User: What surface does this 63-residue minibinder cover on its target, the transcription and mRNA export factor SUS1 from Dipodascaceae?
Target: MSSVEEIKVQVHEKLVETGEYDSLQAQLRLKLVESGWFDNVNRLALDKLSTEENPQFDLIAQSLEDQALSLVPDSVKIEMLQKIRKFLDNWTADNSN
Starting binder: MKKKKKKKKKESKRYKKLKKELQKLMDKVVREILDLLFEVVAAFPDGTLEDYKVLIEDYFKKR

In silico complex, binder last:
């Protein structure tokens, strides 16, 4: 009775199959850059770099993962939610034929 | 101009390395955000945007 999990798998497979997942990734990446998110993450990384005598860049980036997720603007998340909802609405409408 | 070329080249090399790692971080964040948003919508297909906002906020509280 885990219909939610089955729907998630079917939706994800359809998004990948149609190329929409790649399209949404590109759109979100652009929105993050345009919002100033990447500049903020760069600033945070440079601050951490300045406190390390022997910096390891991959570990610095890794240490920022949770903060970087939290820094994504709500407006960007809402815009992407609306795109996903629109895709799902169109997908269910197509399947009803 | 040339007197700073050696120092600027060293800083540019470090910046390029850091930028590569931050681009990998961005790609990971993009994937994680999209997967979260899909999960929220799939779990609650009749939800309003306010319902989704609450679920997303709860997700970030757990991290």
């Amino acid at each position: 009775m885990s219909s939610v999990e089955e729907i998630k798998v079917q939706v994800h497979e359809k998004l990948v199959e149609t190329g929409e997942y790649d399209s949404l990734q590109a759109q979100l990446r652009l929105k993050l850059v345009e919002s100033g998110w990447f500049d903020n993450v760069n600033r945070l990384a440079l601050d951490k770099l300045s406190t390390e005598e022997n910096p390891q860049f991959d570990l610095i980036a890794q240490s920022l993962e949770d903060q970087a997720l939290s820094l994504v603007p709500d407006s960007v998340k809402i815009e992407m939610l609306q795109k996903i909802r629109k895709f799902l609405d169109n997908w269910t409408a197509d399947n009803s034929n | 101009m040339k007197k700073k070329k050696k120092k600027k080249k060293k800083e540019s090399k470090r910046y390029k390395k850091l930028k590569k790692e931050l681009q990998k971080l961005m790609d990971k964040v993009v994937r994680e955000i999209l997967d979260l948003l899909f999960e929220v919508v799939a779990a609650f297909p009749d939800g309003t945007l306010e319902d989704y906002k609450v679920l997303i906020e709860d997700y970030f509280k757990k991290r």

Model: It covers a long, largely hydrophobic stretch of SUS1's helices, edged with charged residues. The binder's long first helix runs from the target's Phe57 past Leu28 to Lys8, and its second lies by the target's Leu81. All structures and binding effects here come from computation, not measurement.

User: Each variant builds on the incumbent, the best design so far. The binder's Leu25 touches target Glu65 and Ala68, Ala42 meets Lys8, and Pro45 grazes Arg85. Tell me what L25F, A42E and P45L together do to affinity.

Model: They lower predicted affinity, so the starting design stays. Phe25 reaches target Phe57, Leu64 and Glu65, Glu42 stays against Lys8, and Leu45 meets Leu88. The binder's Arg14 and Lys17 lose target Phe57. The new ring may displace them, but no swap is tested alone.

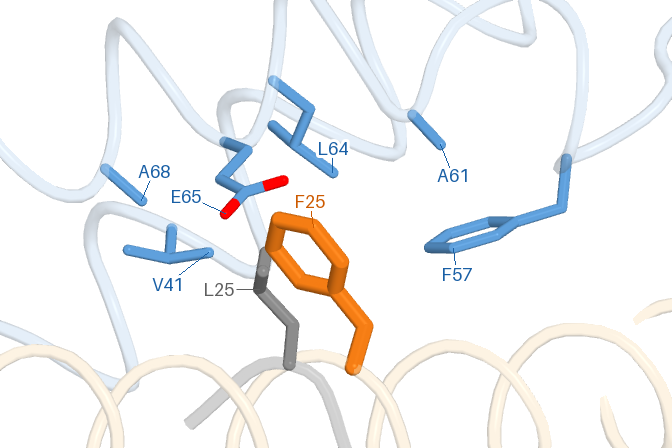
L25F near target Phe57, Leu64 and Glu65, with the old side chain gray, the new one orange and target residues blue. Dashes in these pictures mark polar contacts in a single prediction; only those that persist from model to model count as bonds in the text.

User: The binder's Leu22 rests against target Phe38, Val41, Asn42, Ala45 and Ala61. Does L22N reduce affinity?

Model: No, predicted affinity seems steady, and the incumbent stands. Asn22 keeps target Phe38 and Val41 and hydrogen-bonds to Asn42, which may offset the lost hydrophobic contact.

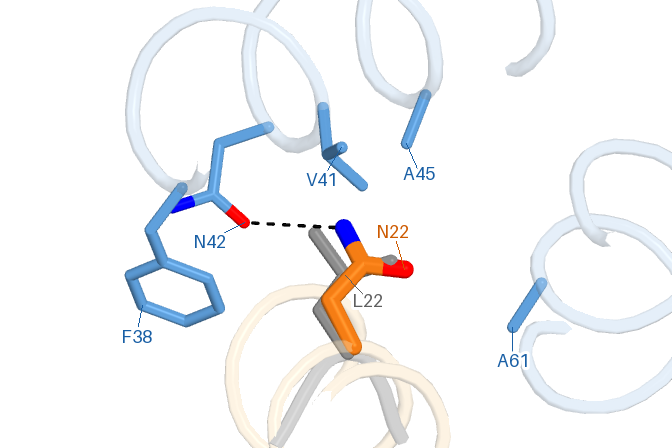
L22N beside target Phe38, Val41 and Asn42.

User: The binder's Phe38 sits among target Leu15, Tyr21, Leu24 and Ile84. True or false: F38I changes binding very little.

Model: False; predicted binding improves, and this variant becomes the incumbent. Ile38 keeps target Leu15 and Tyr21 and trades Leu24 and Ile84 for Val11, while the binder's Val41 gains target Leu81. A compact, branched side chain probably fits this hydrophobic patch better than a ring.

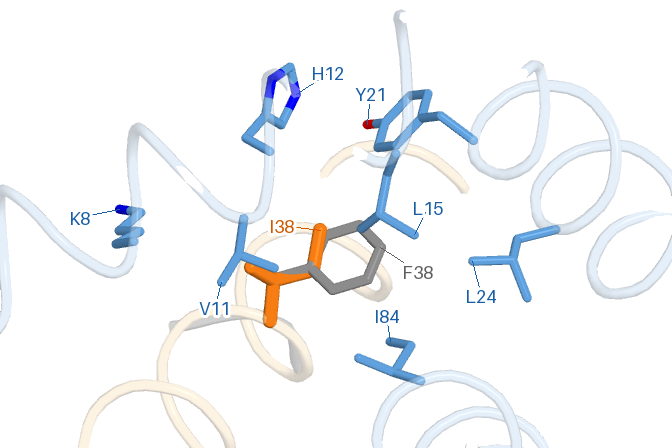
F38I among target Val11, Leu15, Tyr21, Leu24 and Ile84.

User: The binder's Lys4 has no lasting contact, Lys19 brushes target Phe38, and Leu37 lies against Lys77, Met80 and Leu81. Do K4L, K19F and L37I make a weaker binder?

Model: No, modelled binding is essentially unchanged, so none is kept. Leu4 also finds no partner, Phe19 settles against target Phe38, and Ile37 exchanges Lys77 for Ile84. The effects may be small or may cancel.

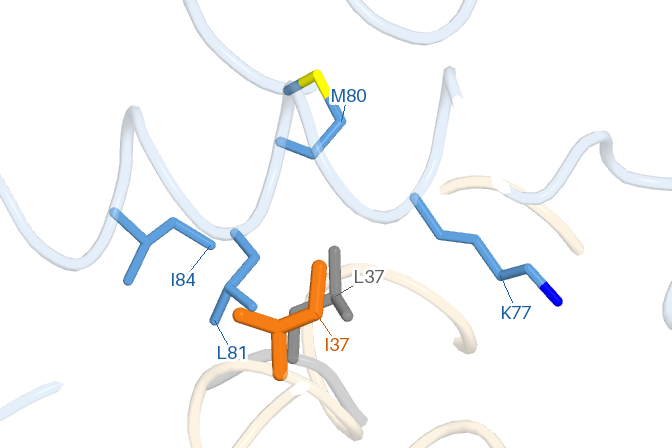
L37I beside target Lys77, Met80, Leu81 and Ile84.

User: The binder's Lys19 skims target Phe38, Leu34 nestles among Tyr21, Leu24, Gln25 and Leu28, and Gly47 forms a backbone hydrogen bond with Arg85. Say whether K19R, L34S and G47I raise binding.

Model: They don't; predicted binding falls steeply, and the incumbent remains. Arg19 leans on target Phe38 and Ile47 keeps the backbone bond, but Ser34 hardly reaches Tyr21, Gln25 and Leu28. Emptying that hydrophobic site is a plausible cause, though the other swaps may contribute.

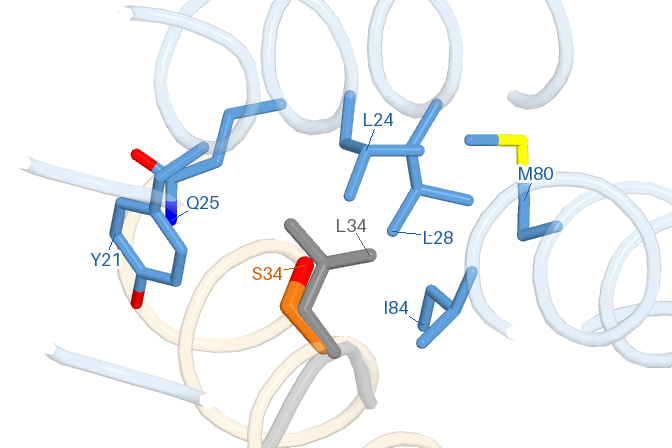
L34S facing target Tyr21, Leu24, Gln25 and Leu28.

User: The binder's Leu18 touches target Ala45, Leu46 and Phe57, while Lys19 still grazes Phe38 and Gly47 bonds to Arg85. Tell me what L18M, K19F and G47A do to affinity.

Model: They raise predicted affinity, and all three enter the new incumbent. Met18 spans target Ala45, Leu49, Phe57, Ile60 and Ala61, Phe19 meets Phe38, and Ala47 retains the backbone bond. The binder's Arg14 and Tyr15 also gain target Leu49. Flexible methionine may fill this pocket better, but the credit belongs to the set.

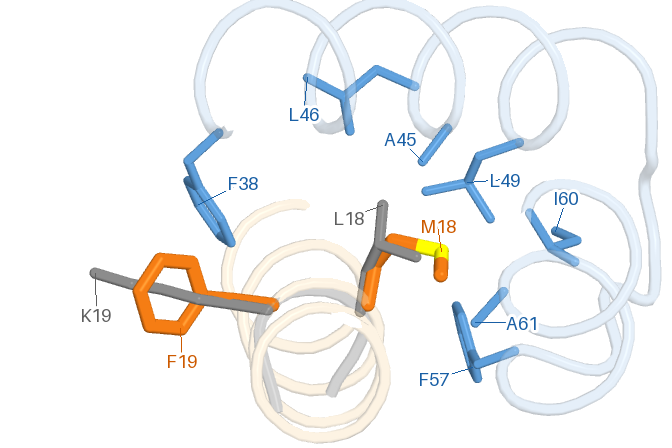
L18M and K19F with target Phe38, Ala45, Leu49, Phe57 and Ile60.

User: The binder's Leu34 still contacts target Tyr21, Leu24, Gln25 and Leu28. Does L34P reduce affinity?

Model: Yes, computed affinity seems to decrease, so leucine stays. Pro34 holds only target Tyr21 and Leu28. Like serine, it probably underfills the site, and lacking a backbone NH, it may also disturb the helix.

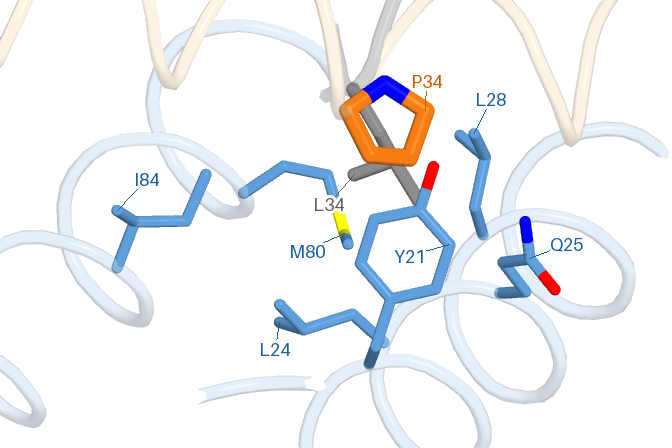
L34P near target Tyr21, Leu24, Gln25 and Leu28.

User: The binder's Arg14 hydrogen-bonds to the backbone of target Leu49 and Glu52 and lies against Leu49, Pro55 and Phe57. True or false: R14I changes binding very little.

Model: True, as predicted, and the incumbent is unchanged. Ile14 gives up the hydrogen bonds and target Pro55 but keeps Leu49 and Phe57. Those bonds may add little at an edge where water competes for them.

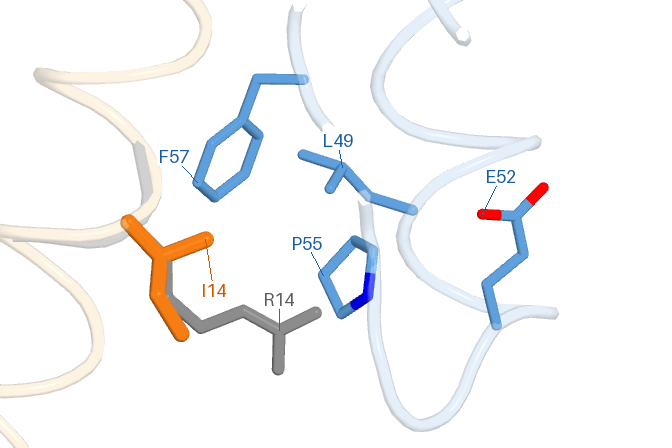
R14I beside target Leu49, Glu52, Pro55 and Phe57.

User: The binder's Tyr52 rests on target Leu81 and hydrogen-bonds to Arg85. Does Y52N make a weaker binder?

Model: Yes, it is predicted to be weaker, so tyrosine stays. Asn52 still touches target Leu81 and bonds to Arg85, so its partners alone don't explain the drop. Perhaps the ring covers Leu81 better than a small amide can.

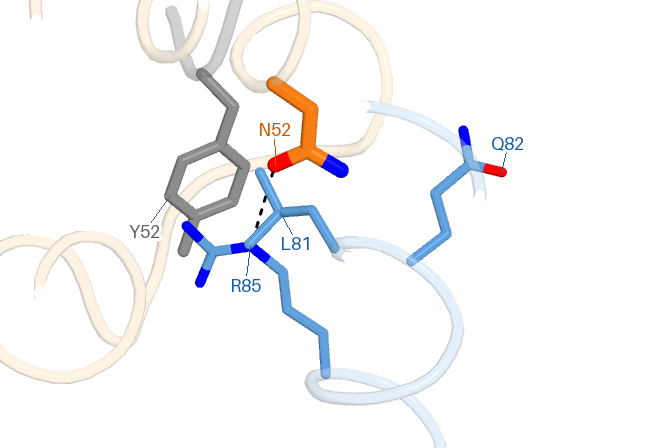
Y52N next to target Leu81, Gln82 and Arg85.

User: The binder's Ala42 touches target Ile7 and Lys8. Say whether A42V raises binding.

Model: It doesn't; modelled binding is flat, and alanine remains. Val42 adds target Val11, but the binder's Ile38 loses it, and Pro45 and Tyr52 lose their hydrogen bonds to target Arg85. The extra bulk seems to redistribute contact without profit.

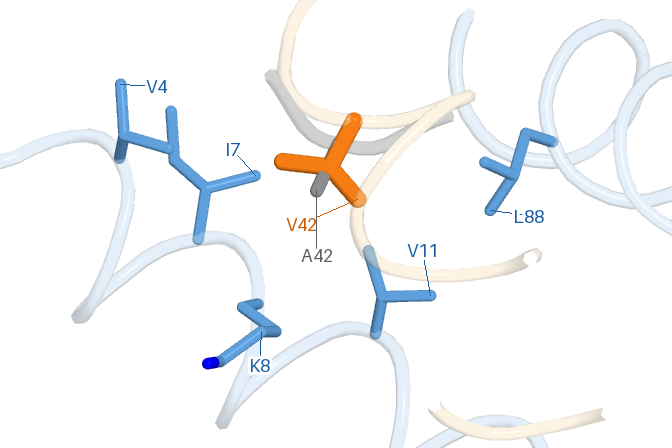
A42V beside target Ile7, Lys8 and Val11.

User: The binder's Arg14 bonds to target Leu49 and Glu52, Met18 spans Ala45, Leu49, Phe57, Ile60 and Ala61, and Leu37 meets Lys77, Met80 and Leu81. Tell me what R14K, M18L and L37I do to affinity.

Model: They lower predicted affinity, and none is kept. Lys14 touches target Leu49 and Phe57 without hydrogen bonds, Leu18 holds only Ala45 and Phe57, and Ile37 again trades Lys77 for Ile84. R14I and the earlier variant containing L37I are both neutral, so suspicion falls on losing methionine, without proof.

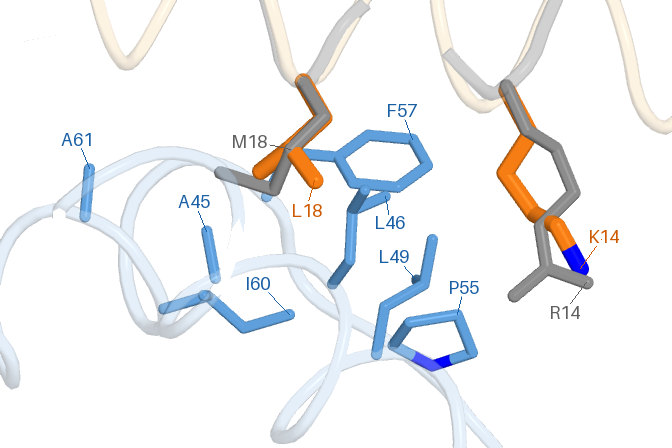
M18L and R14K near target Ala45, Leu49, Phe57 and Ile60.

User: The binder's Glu21 touches target Phe57 and Asp58, Gln23 brushes Phe38, and Leu25 meets Glu65. Do E21S, Q23N and L25A reduce affinity?

Model: No, predicted affinity seems steady, and the incumbent holds. Ser21 keeps its partners and adds a hydrogen bond to target Asp58, Asn23 has no stable contact, and Ala25 touches Ala61 and Glu65. Replacing an acid beside Asp58 may compensate for lost bulk.

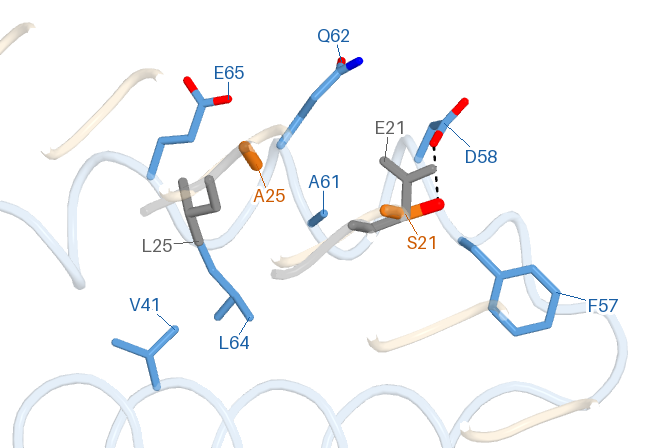
E21S and L25A beside target Phe57, Asp58, Ala61 and Glu65.

User: The binder's Lys53 lies against target Ile78. True or false: K53P changes binding very little.

Model: False; computed binding deteriorates, so lysine stays. Pro53 still touches target Ile78, so that contact offers no explanation. Proline more likely strains the binder's second helix.

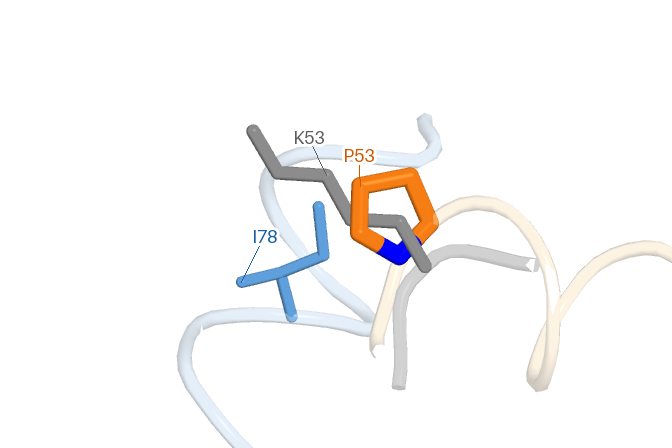
K53P beside target Ile78.

User: The binder's Met18 fills the pocket by target Phe57, Ile33 touches Leu28, Leu69 and Val72, and Ile38 meets Val11, Leu15 and Tyr21. Do M18V, I33M and I38K make a weaker binder?

Model: Yes, a far weaker one by prediction, and all are dropped. Val18 reaches only target Leu49 and Phe57, while Met33 adds Lys77. Lys38 loses target Tyr21 and hydrogen-bonds to His12, but places a charge against Val11 and Leu15. That charge and the underfilled pocket could both be costly.

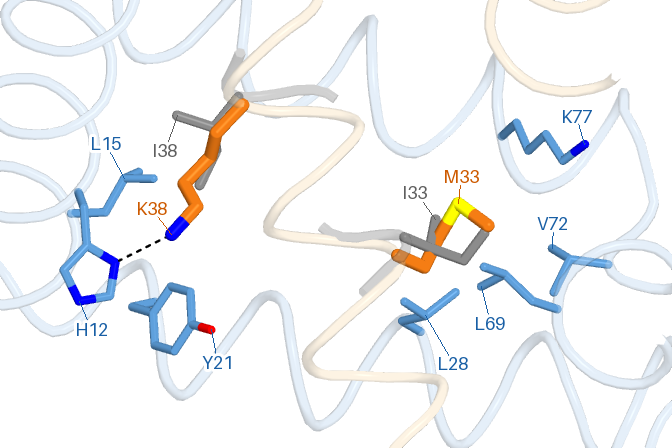
I38K and I33M with target His12, Leu15, Tyr21, Leu28 and Leu69.

User: The binder's Lys7 has no lasting contact with the target. Say whether K7R raises binding.

Model: It doesn't; predicted binding is flat, and the incumbent stays. Arg7 also finds no partner, and exchanging positive side chains away from the interface would be expected to matter little.

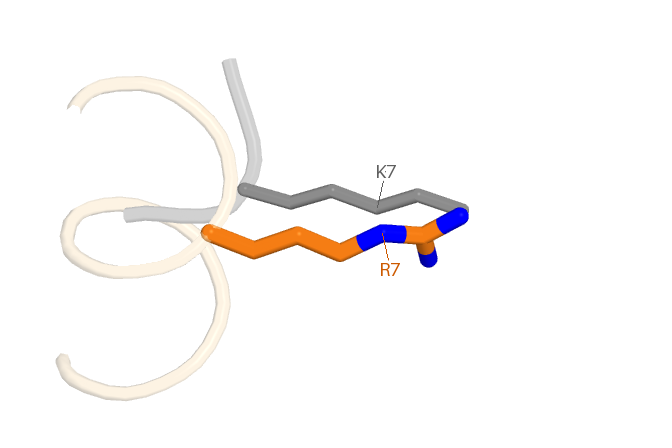
K7R, with no target residue near enough to draw.

User: The binder's Met18 occupies the pocket by target Phe57, Val30 touches Gln25, Leu28 and Arg29, and Lys53 meets Ile78. Tell me what M18S, V30G and K53S do to affinity.

Model: They lower predicted affinity sharply, so none survives. Ser18 keeps only target Phe57, Gly30 scarcely reaches Leu28, and Ser53 just grazes Ile78. Each removes nonpolar surface, and glycine may loosen the helix, but their shares can't be separated.

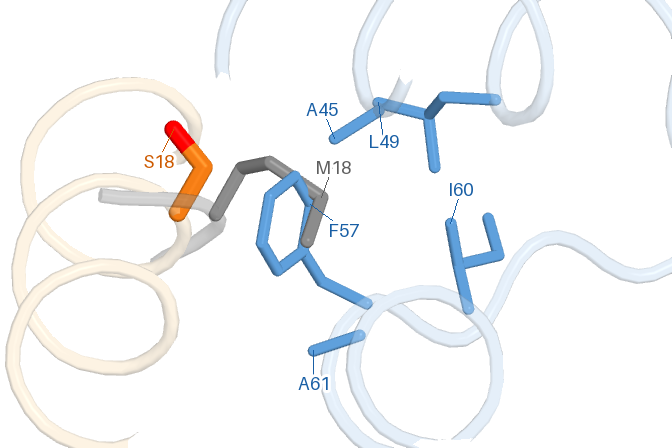
M18S facing target Ala45, Leu49, Phe57, Ile60 and Ala61.

User: The binder's Arg14 still bonds to the backbone of target Leu49 and Glu52, beside Pro55 and Phe57. Does R14M reduce affinity?

Model: No, modelled affinity seems steady, and arginine stays. Like isoleucine, Met14 keeps target Leu49 and Phe57 without the hydrogen bonds, suggesting that nonpolar contact suffices here.

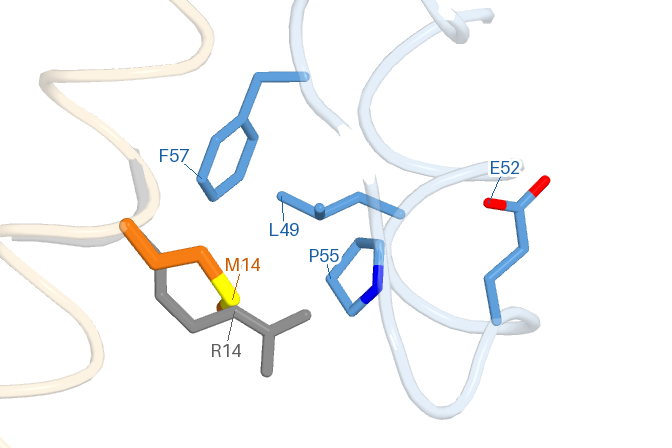
R14M near target Leu49, Glu52, Pro55 and Phe57.

User: Which design comes out best overall?

Model: The incumbent carrying L18M, K19F, F38I and G47A. It is predicted to bind better than the start, with a confidently modelled interface.
Final binder: MKKKKKKKKKESKRYKKMFKELQKLMDKVVREILDLLIEVVAAFPDATLEDYKVLIEDYFKKR

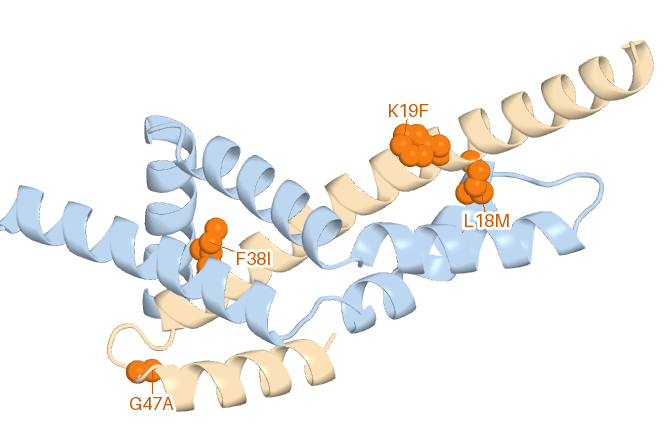
The whole final complex, with the target pale blue, the binder pale orange and side chains differing from the start as orange spheres.

User: What does this target want from a binder?

Model: The predictions favor well-fitted hydrophobic side chains along intact helices. The clearest cases are the binder's Ile38 against target Val11, Leu15 and Tyr21, its Leu34 against target Tyr21, Leu24 and Leu28, and its Tyr52 over target Leu81. Grouped swaps also support a long, flexible Met18 by target Leu49, Phe57 and Ile60 and, more tentatively, Val30 against target Leu28.

Binder positions 7, 14, 22 and 42 tolerate the single swaps tried, and a new hydrogen bond doesn't guarantee a predicted gain. The predictions argue against proline at 34 or 53 and a small amide at 52. With less certainty, they also disfavor shrinking 18, 30 or 34 and placing a charge at 38.